Mutations in a nanobody designed against a CorA family transporter

The target, a gammaproteobacterial CorA family divalent cation transporter or possibly one domain of it, has this sequence: EHLPAGPSPDPAQILFNLLESLNDAAHAAIRQISARLDERSASVAAASGGFEMSRRQAGVADIAGTAIALGEAEELVAKAVEGQLMLARAGRWLRRAAGEARFGQRLPMLLSDIQSLGRYARFQHDKIRNLQQSLMTTMDIKQNQVVKVFTVITAVFTPPTLVASFYGQNFAYMPELELPWGEWMVMGLTGLFALLPLIYIKRKGWMR

The starting nanobody is: EVQLVESGGGLVQAGGSLRLSCVASGIIIEYHSLAWYRQPPGNERDWVATIAGDNTYYADSVKGRFTVSRDNAKNTLYLQMNSLEPEDTATYYCWDKFNEIWGQGTLVTVSS

Computed backbone of the complex, before any changes:
């Protein structure tokens, strides 16, 4: 059969229909990404508020899973933005090749729809970057808690270590170590120096 | 949740003017392709006007008389209707392409 049935397989009309169909598919894909971002926005809020002592292990796993999901969403949005750029290029080529009047207002309107959807995809990209930054801030806060615990441990053990090192280093020249009860005095002093940082920290409310 | 709420409809004498408003919630209208449609009594919905990005498009029957615009600060779509004719009598609907959501409609009646 030399000619297909009735609709005239005009290459320009076929390309227009293809671009329209692809833009509709892109619209559906971007809507799906938007829905997943709304769900992940709740997960970022939960990870920020998941600072509970009894759930520290779960909080770390939630942050890692959320970061992976945001990275995947960013890749999908980047592909969508690139796709919209290609559709816009093809649509502009069709306008030049088929002539400005060939499709009336339908082609300029399709190009405007492609541009609007492209702007929406870029908005989603910015939203993802904002969520990623919020997640990084949350990670810094939780890391800071570990540093505080480590600081308390260091403050408790440093003064006794200094006392023990001082007397151990100069053992041969220290009169206190020649006394019958010199060993007990050093042990008492070491204990006292360990207690001073604990008392100070408890008075400041750091360790409770 | 996305909602579109039309207002501003009513009875107008032929040759008069009327401005319809469509207030959107749940979306940022700047990034959406929005349209006005109308449904005359007993007939199918007809496309009236579209705003997509910075561009506006009109049906031949309303070109030069109607103007579509939006206010991004108020998240509101407008349709300014001038030189109204009895043939413009219809229920006017606001439509969002991306979410495929219609408003409830507002009735415009143009008397001769």
């Amino acid at each position: 059969e030399h000619l297909p049935a009735g609709p005239s397989p005009d290459p320009a009309q076929i390309l227009f229909n293809l671009l329209e169909s692809l833009n509709d598919a892109a619209h559906a894909a971007i809507r799906q990404i938007s829905a997943r971002l709304d769900e992940r926005s709740a997960s970022v809020a939960a990870a920020s508020g998941g600072f509970e002592m009894s759930r520290r292990q779960a909080g770390v796993a939630d942050i890692a899973g959320t970061a992976i999901a945001l990275g995947e969403a960013e890749e999908l949005v980047a592909k969508a933005v690139e796709g919209q750029l290609m559709l816009a290029r093809a649509g502009r080529w069709l306008r030049r090749a088929a002539g400005e009047a060939r499709f009336g207002q339908r082609l300029p309107m399709l190009l405007s729809d492609i541009q609007s959807l492209g702007r929406y995809a870029r908005f989603q990209h910015d939203k993802i970057r904002n969520l990623q930054q919020s997640l990084m801030t949350t990670m810094d806060i939780k890391q800071n808690q570990v540093v505080k615990v480590f600081t308390v441990i260091t403050a408790v053990f440093t003064p006794p270590t200094l006392v023990a090192s001082f007397y151990g280093q100069n053992f041969a020249y220290m009169p206190e170590l020649e006394l019958p009860w010199g060993e007990w005095m050093v042990m008492g002093l070491t204990g006292l120096f360990a207690l001073l940082p604990l008392i100070y920290i408890k008075r400041k409310g750091w360790m409770r | 949740e996305v909602q579109l709420v039309e207002s501003g409809g009513g009875l107008v004498q032929a040759g008069g003017s009327l401005r319809l408003s469509c207030v959107a919630s749940g979306i940022i209208i700047e990034y959406h392709s929005l349209a006005w449609y109308r449904q005359p009594p007993g007939n199918e919905r007809d496309w009236v006007a579209t705003i997509a990005g910075d561009n506006t498009y009109y049906a031949d029957s309303v070109k030069g008389r109607f103007t579509v615009s939006r206010d991004n600060a108020k998240n509101t779509l407008y349709l300014q209707m001038n030189s109204l004719e009895p043939e413009d009598t219809a229920t006017y609907y606001c439509w969002d392409k991306f979410n495929e959501i219609w408003g409830q409609g507002t009735l415009v009646t143009v008397s001769s």

The site is a helical surface spanning target Asp24 to Arg31 and Gln105 to Phe123. Numbering is sequential along each chain and follows no antibody scheme. All structures and binding effects are model predictions, not experimental findings. Every mutation is in the nanobody, and each design is compared with its parent, the best design so far.

The first design carries p.Phe98Glu in CDR3. Phe98 rests against target His27, Ser116, Leu117 and Tyr120, and its backbone hydrogen-bonds to Arg31. Predicted binding is greatly diminished. No reliable complex emerges, probably because a carboxylate is costly to bury among ring and leucine side chains.

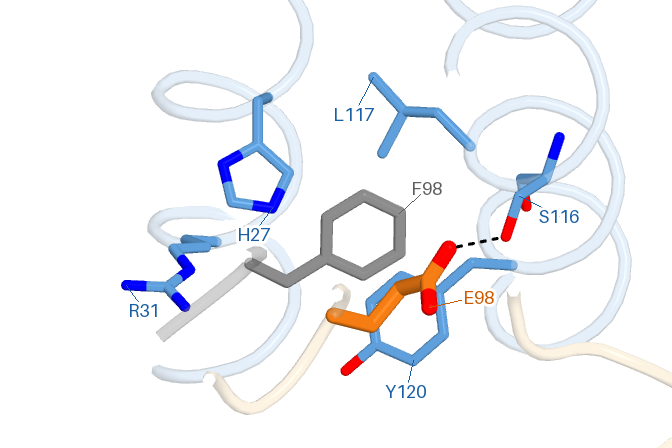
Nanobody p.Phe98Glu (old side chain gray, new orange) with target His27, Arg31, Ser116, Leu117 and Tyr120 (blue). Only one of the repeated predictions is pictured each time, with dashes for its possible hydrogen bonds; only those that persist from model to model count as bonds in the text.

Mutation p.Lys97Gln changes a CDR3 lysine that forms a salt bridge with target Asp24 and lies against Asp113. Modelled binding strength is far lower than the parent's. The placement becomes uncertain, suggesting that these aspartates favor a positive partner.

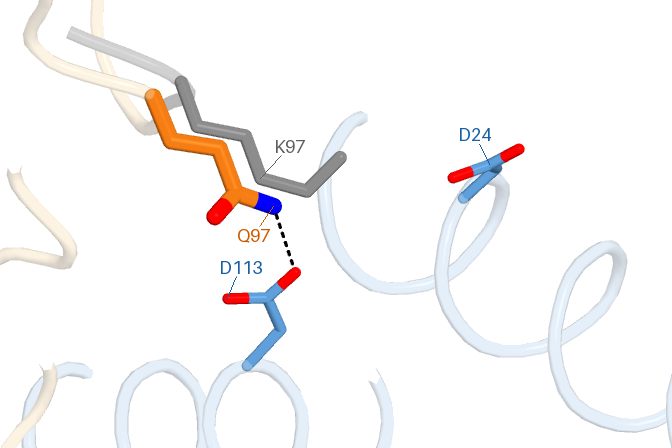
Nanobody p.Lys97Gln with target Asp24 and Asp113.

In p.Tyr57Met + p.Phe98Leu, Phe98 changes together with CDR2 Tyr57, which covers target Pro108, Met109 and Ser112 and hydrogen-bonds to Ser112 and the Pro108 backbone. Predicted association is strongly disfavored. The model settles on no arrangement; greasy side chains may be poor substitutes for flat rings, though neither mutation is tested alone.

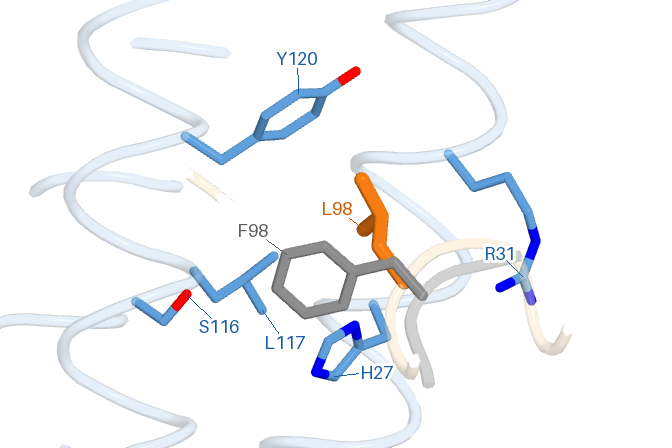
Nanobody p.Phe98Leu with target His27, Arg31, Ser116, Leu117 and Tyr120.

Next, p.Tyr31Thr replaces the CDR1 ring that lies against target Arg119, Tyr120 and Phe123. Computed binding drops sharply. The complex is poorly defined, and threonine is probably too short to cover this patch.

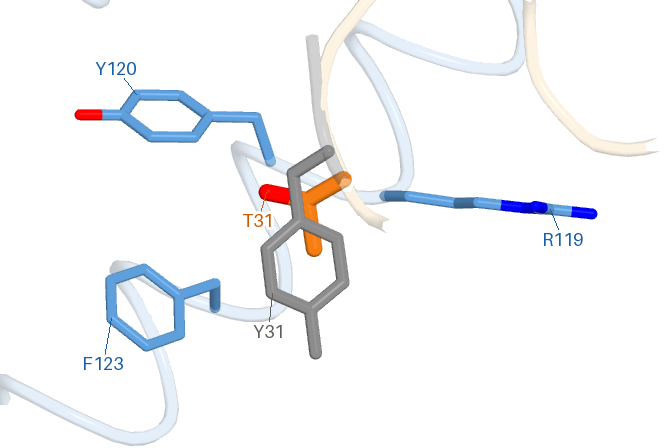
Nanobody p.Tyr31Thr with target Arg119, Tyr120 and Phe123.

The pair p.Asp54Phe + p.Lys97Phe changes residues that form salt bridges with target Arg119 and Asp24, respectively. This variant is expected to bind far more weakly than the parent. It has no dependable binding mode, and losing the lysine's charge could be explanation enough.

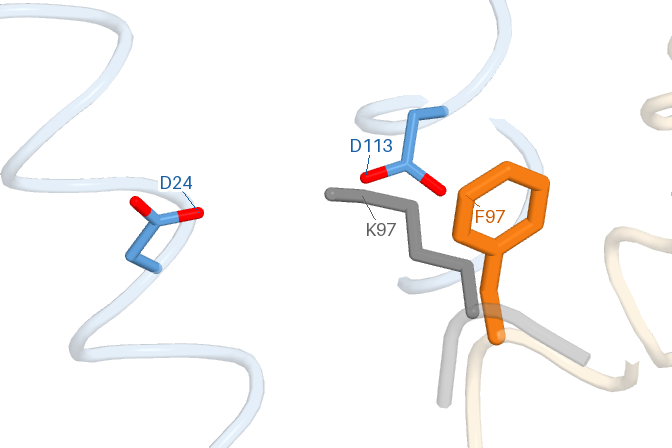
Nanobody p.Lys97Phe with target Asp24 and Asp113.

In CDR2, p.Asp54Met + p.Asn55Arg alters the partner of target Arg119 and a neighbor that hydrogen-bonds to Ser112. Association is heavily disfavored in the model. No clear docking results; exchanging negative for positive charge near Arg119 may cause repulsion, but the two effects cannot be separated.

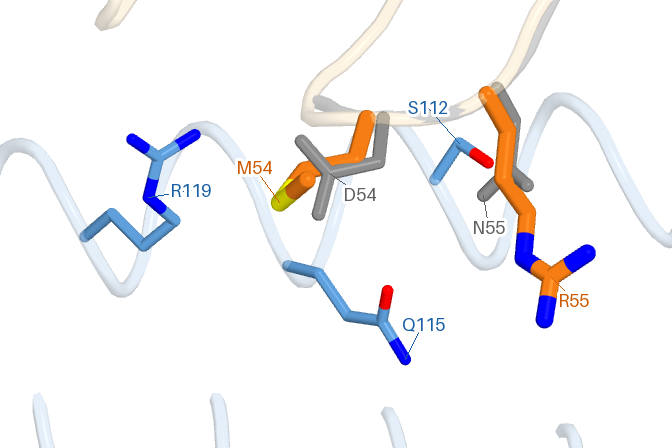
Nanobody p.Asp54Met + p.Asn55Arg with target Ser112, Gln115 and Arg119.

Mutation p.Ile28Pro changes a CDR1 residue that leans on target Phe123. Predicted binding is enhanced, and this design becomes the parent. Pro28 only grazes target Tyr120 and Phe123, but nearby contacts shift. The backbone hydrogen bond to target Ser116 passes from nanobody Gly53 to Tyr31, Tyr57 reaches target Gln105, and Phe98 trades target Ser116 for Ile30. Proline restricts the backbone, so the gain may come from loop shape.

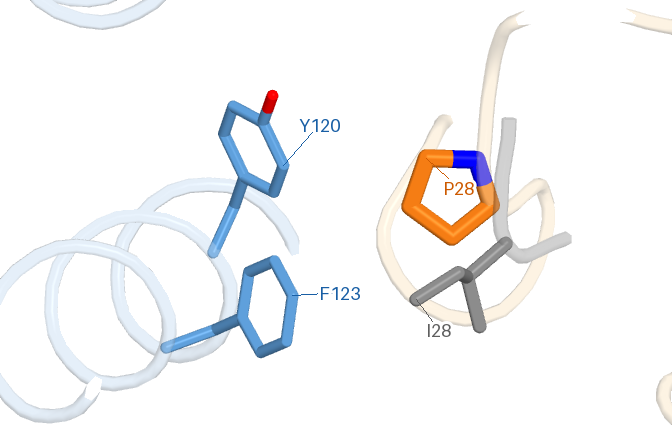
Nanobody p.Ile28Pro with target Tyr120 and Phe123.

With p.Tyr57Lys, a flexible cation replaces the ring spanning target Gln105, Pro108, Met109 and Ser112. Computed binding strength falls far below the parent's. The nanobody cannot be placed reliably, presumably because lysine offers proline and methionine no broad nonpolar face.

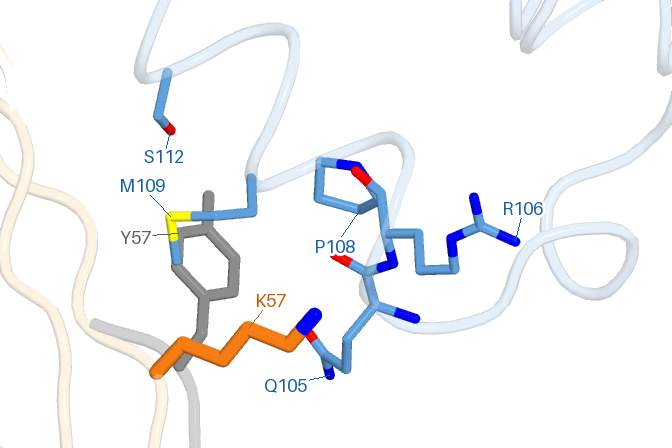
Nanobody p.Tyr57Lys with target Gln105, Arg106, Pro108, Met109 and Ser112.

The combination p.Ser33Thr + p.Asn55Asp changes residues that hydrogen-bond to target Asp113 and Ser112, respectively. Predicted association is favored over the parent, and both mutations are carried forward. The hydrogen bonds persist, Asp55 also nestles against Ser112, and nanobody Pro28 settles onto target Phe123. A closer fit or added negative charge near target Arg119 may help, but neither mutation can be credited individually.

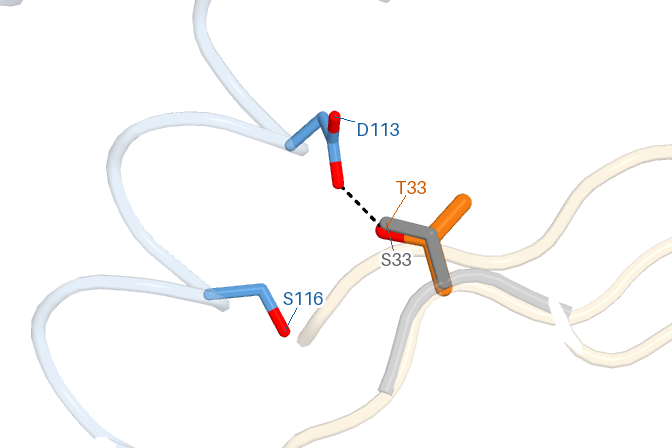
Nanobody p.Ser33Thr with target Asp113 and Ser116.

In p.Thr33Leu + p.Tyr57Phe, the hydroxyls that bond to target Asp113 and to Pro108 and Ser112 are removed. Modelled binding is roughly preserved, and the parent stays. Leu33 lies against Asp113, and Phe57 keeps the ring's packing without its hydrogen bonds. Nanobody Gly53 takes back the bond to target Ser116 from Tyr31, while Pro28 leaves target Phe123. The hydroxyls appear dispensable, although opposing effects could be cancelling.

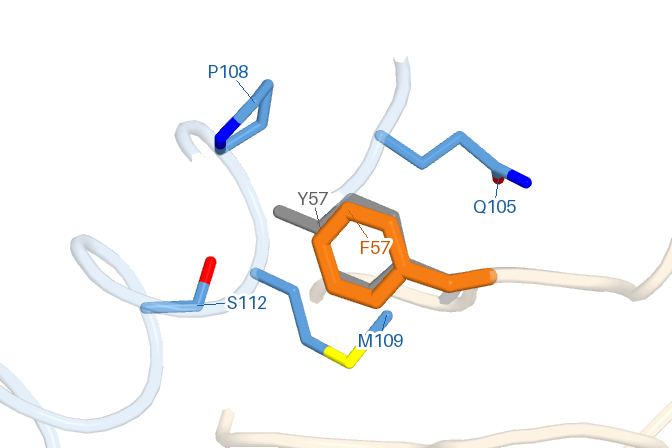
Nanobody p.Tyr57Phe with target Gln105, Pro108, Met109 and Ser112.

Two amides enter with p.Tyr31Gln + p.Lys97Asn. In this parent, Tyr31 covers target Arg119, Tyr120 and Phe123, while Lys97 touches His27 and forms its salt bridge with Asp113. Expected binding strength is much lower. No trustworthy complex forms in the model, consistent with the earlier single mutations at both positions.

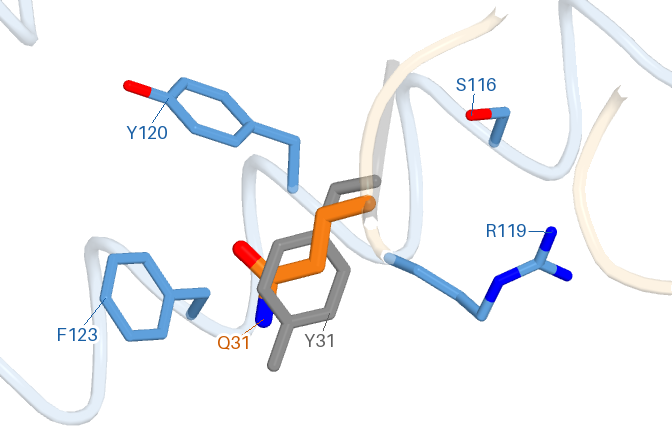
Nanobody p.Tyr31Gln with target Ser116, Arg119, Tyr120 and Phe123.

The design p.Tyr31Asn + p.Tyr57Phe changes the tyrosines on the target's Tyr120 and Met109 patches. Predicted association is disfavored relative to the parent. Phe57 again keeps its packing, while Asn31 touches and hydrogen-bonds to target Arg119 but misses Tyr120 and Phe123. Nanobody Phe98 also loses packing against target Ile30 and Arg31. Since Phe57 is tolerated alongside Leu33, the missing ring at 31 is the likelier cause.

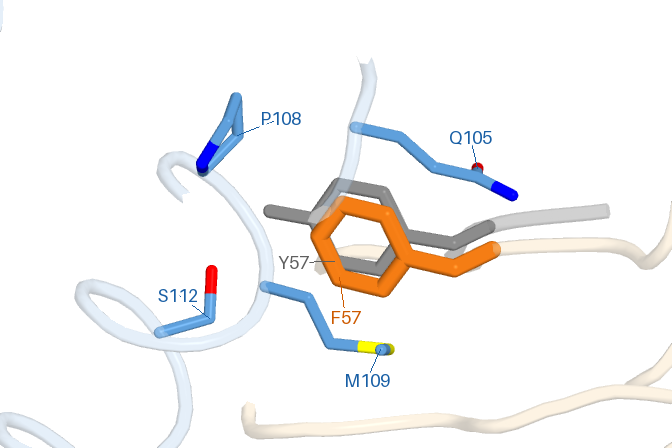
Nanobody p.Tyr57Phe with target Gln105, Pro108, Met109 and Ser112.

Mutation p.Tyr57Asp puts a short acid where the ring covers target Gln105, Pro108, Met109 and Ser112. Computed binding is greatly diminished. Asp57 touches only Met109, and nanobody Pro28, Trp47 and Tyr58 lose their contacts with target Phe123, Met109 and Gln105, respectively. The ring thus seems to help seat the wider interface.

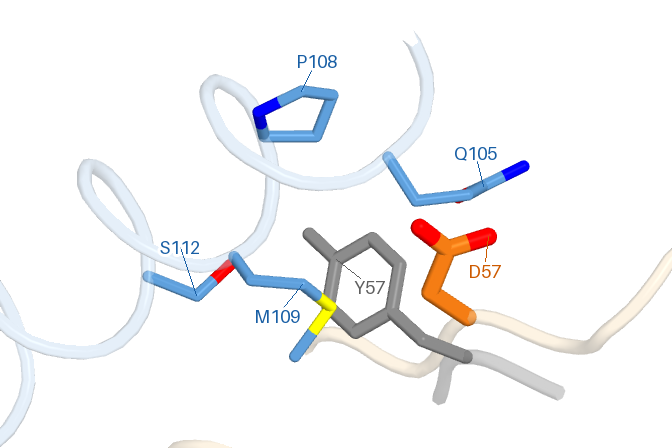
Nanobody p.Tyr57Asp with target Gln105, Pro108, Met109 and Ser112.

In p.Tyr31Ser + p.Asp55His, the ring against target Arg119, Tyr120 and Phe123 changes along with a partner of Ser112. Predicted binding strength is far below the parent's. The binding mode is unresolved. Serine probably covers too little, as threonine does, leaving the histidine's effect unknown.

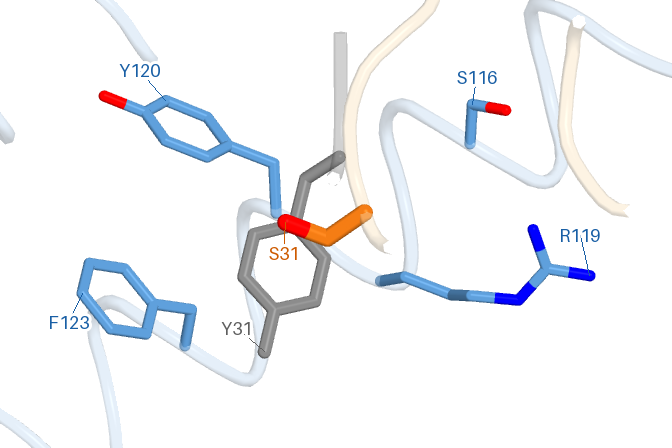
Nanobody p.Tyr31Ser with target Ser116, Arg119, Tyr120 and Phe123.

Mutation p.Tyr58Trp enlarges a CDR2 residue whose backbone hydrogen-bonds to target Gln105. Modelled association is on par with the parent, which is retained. The bond survives, and nanobody Pro28 gains contact with target Tyr120. A backbone interaction plausibly depends little on which ring is attached.

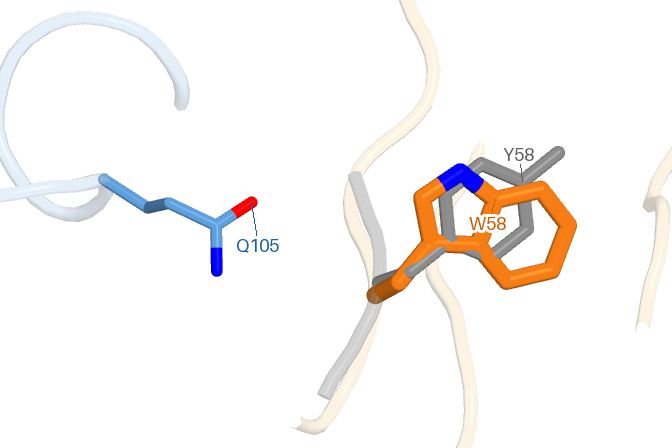
Nanobody p.Tyr58Trp with target Gln105.

The pair p.Tyr31Trp + p.Tyr57Leu replaces the rings lying against target Arg119, Tyr120 and Phe123 and against Gln105, Pro108, Met109 and Ser112. Predicted binding is severely reduced. The model finds no convincing placement. Tryptophan may be too bulky, but ring loss at 57 could alone account for the result.

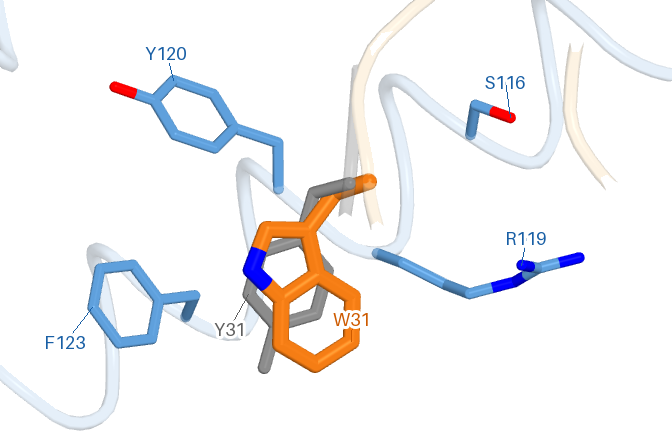
Nanobody p.Tyr31Trp with target Ser116, Arg119, Tyr120 and Phe123.

The best design overall carries p.Ile28Pro + p.Ser33Thr + p.Asn55Asp. It is predicted to bind far better than the starting nanobody, with moderate confidence in the modelled interface. Its sequence is: EVQLVESGGGLVQAGGSLRLSCVASGIPIEYHTLAWYRQPPGNERDWVATIAGDDTYYADSVKGRFTVSRDNAKNTLYLQMNSLEPEDTATYYCWDKFNEIWGQGTLVTVSS

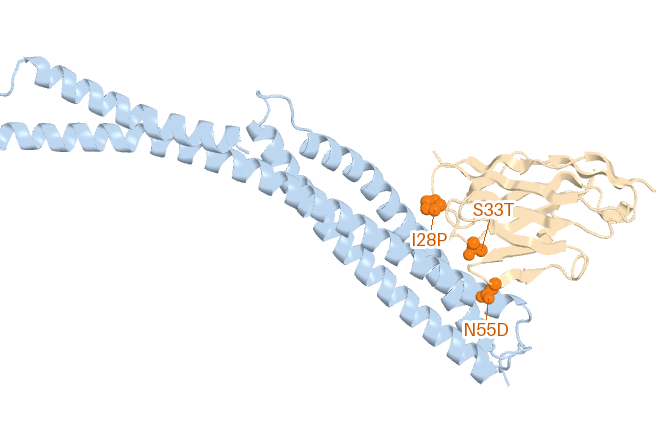
The final complex, with the target pale blue, the nanobody pale orange and side chains that differ from the start as orange spheres.

Against this target, the predictions favor three aromatic anchors and a positive charge. Nanobody position 31 suits tyrosine, against target Arg119, Tyr120 and Phe123. Position 57 needs a ring over target Pro108 and Met109, with the hydroxyl apparently optional. Position 98 suits phenylalanine, among target His27, Ile30, Leu117 and Tyr120. Position 97 favors lysine, near target Asp24 and Asp113.

Around these anchors, the predictions favor proline at nanobody position 28 and the combination of Thr33 and Asp55, facing target Asp113 and Ser112. Position 58 accepts tyrosine or tryptophan. Asp54 changes only in pairs and its salt bridge is absent from the final model, so its importance is unsettled. The changes to avoid are small or amide side chains at 31, charged or other nonaromatic residues at 57, an acid at 98 and loss of the charge at 97.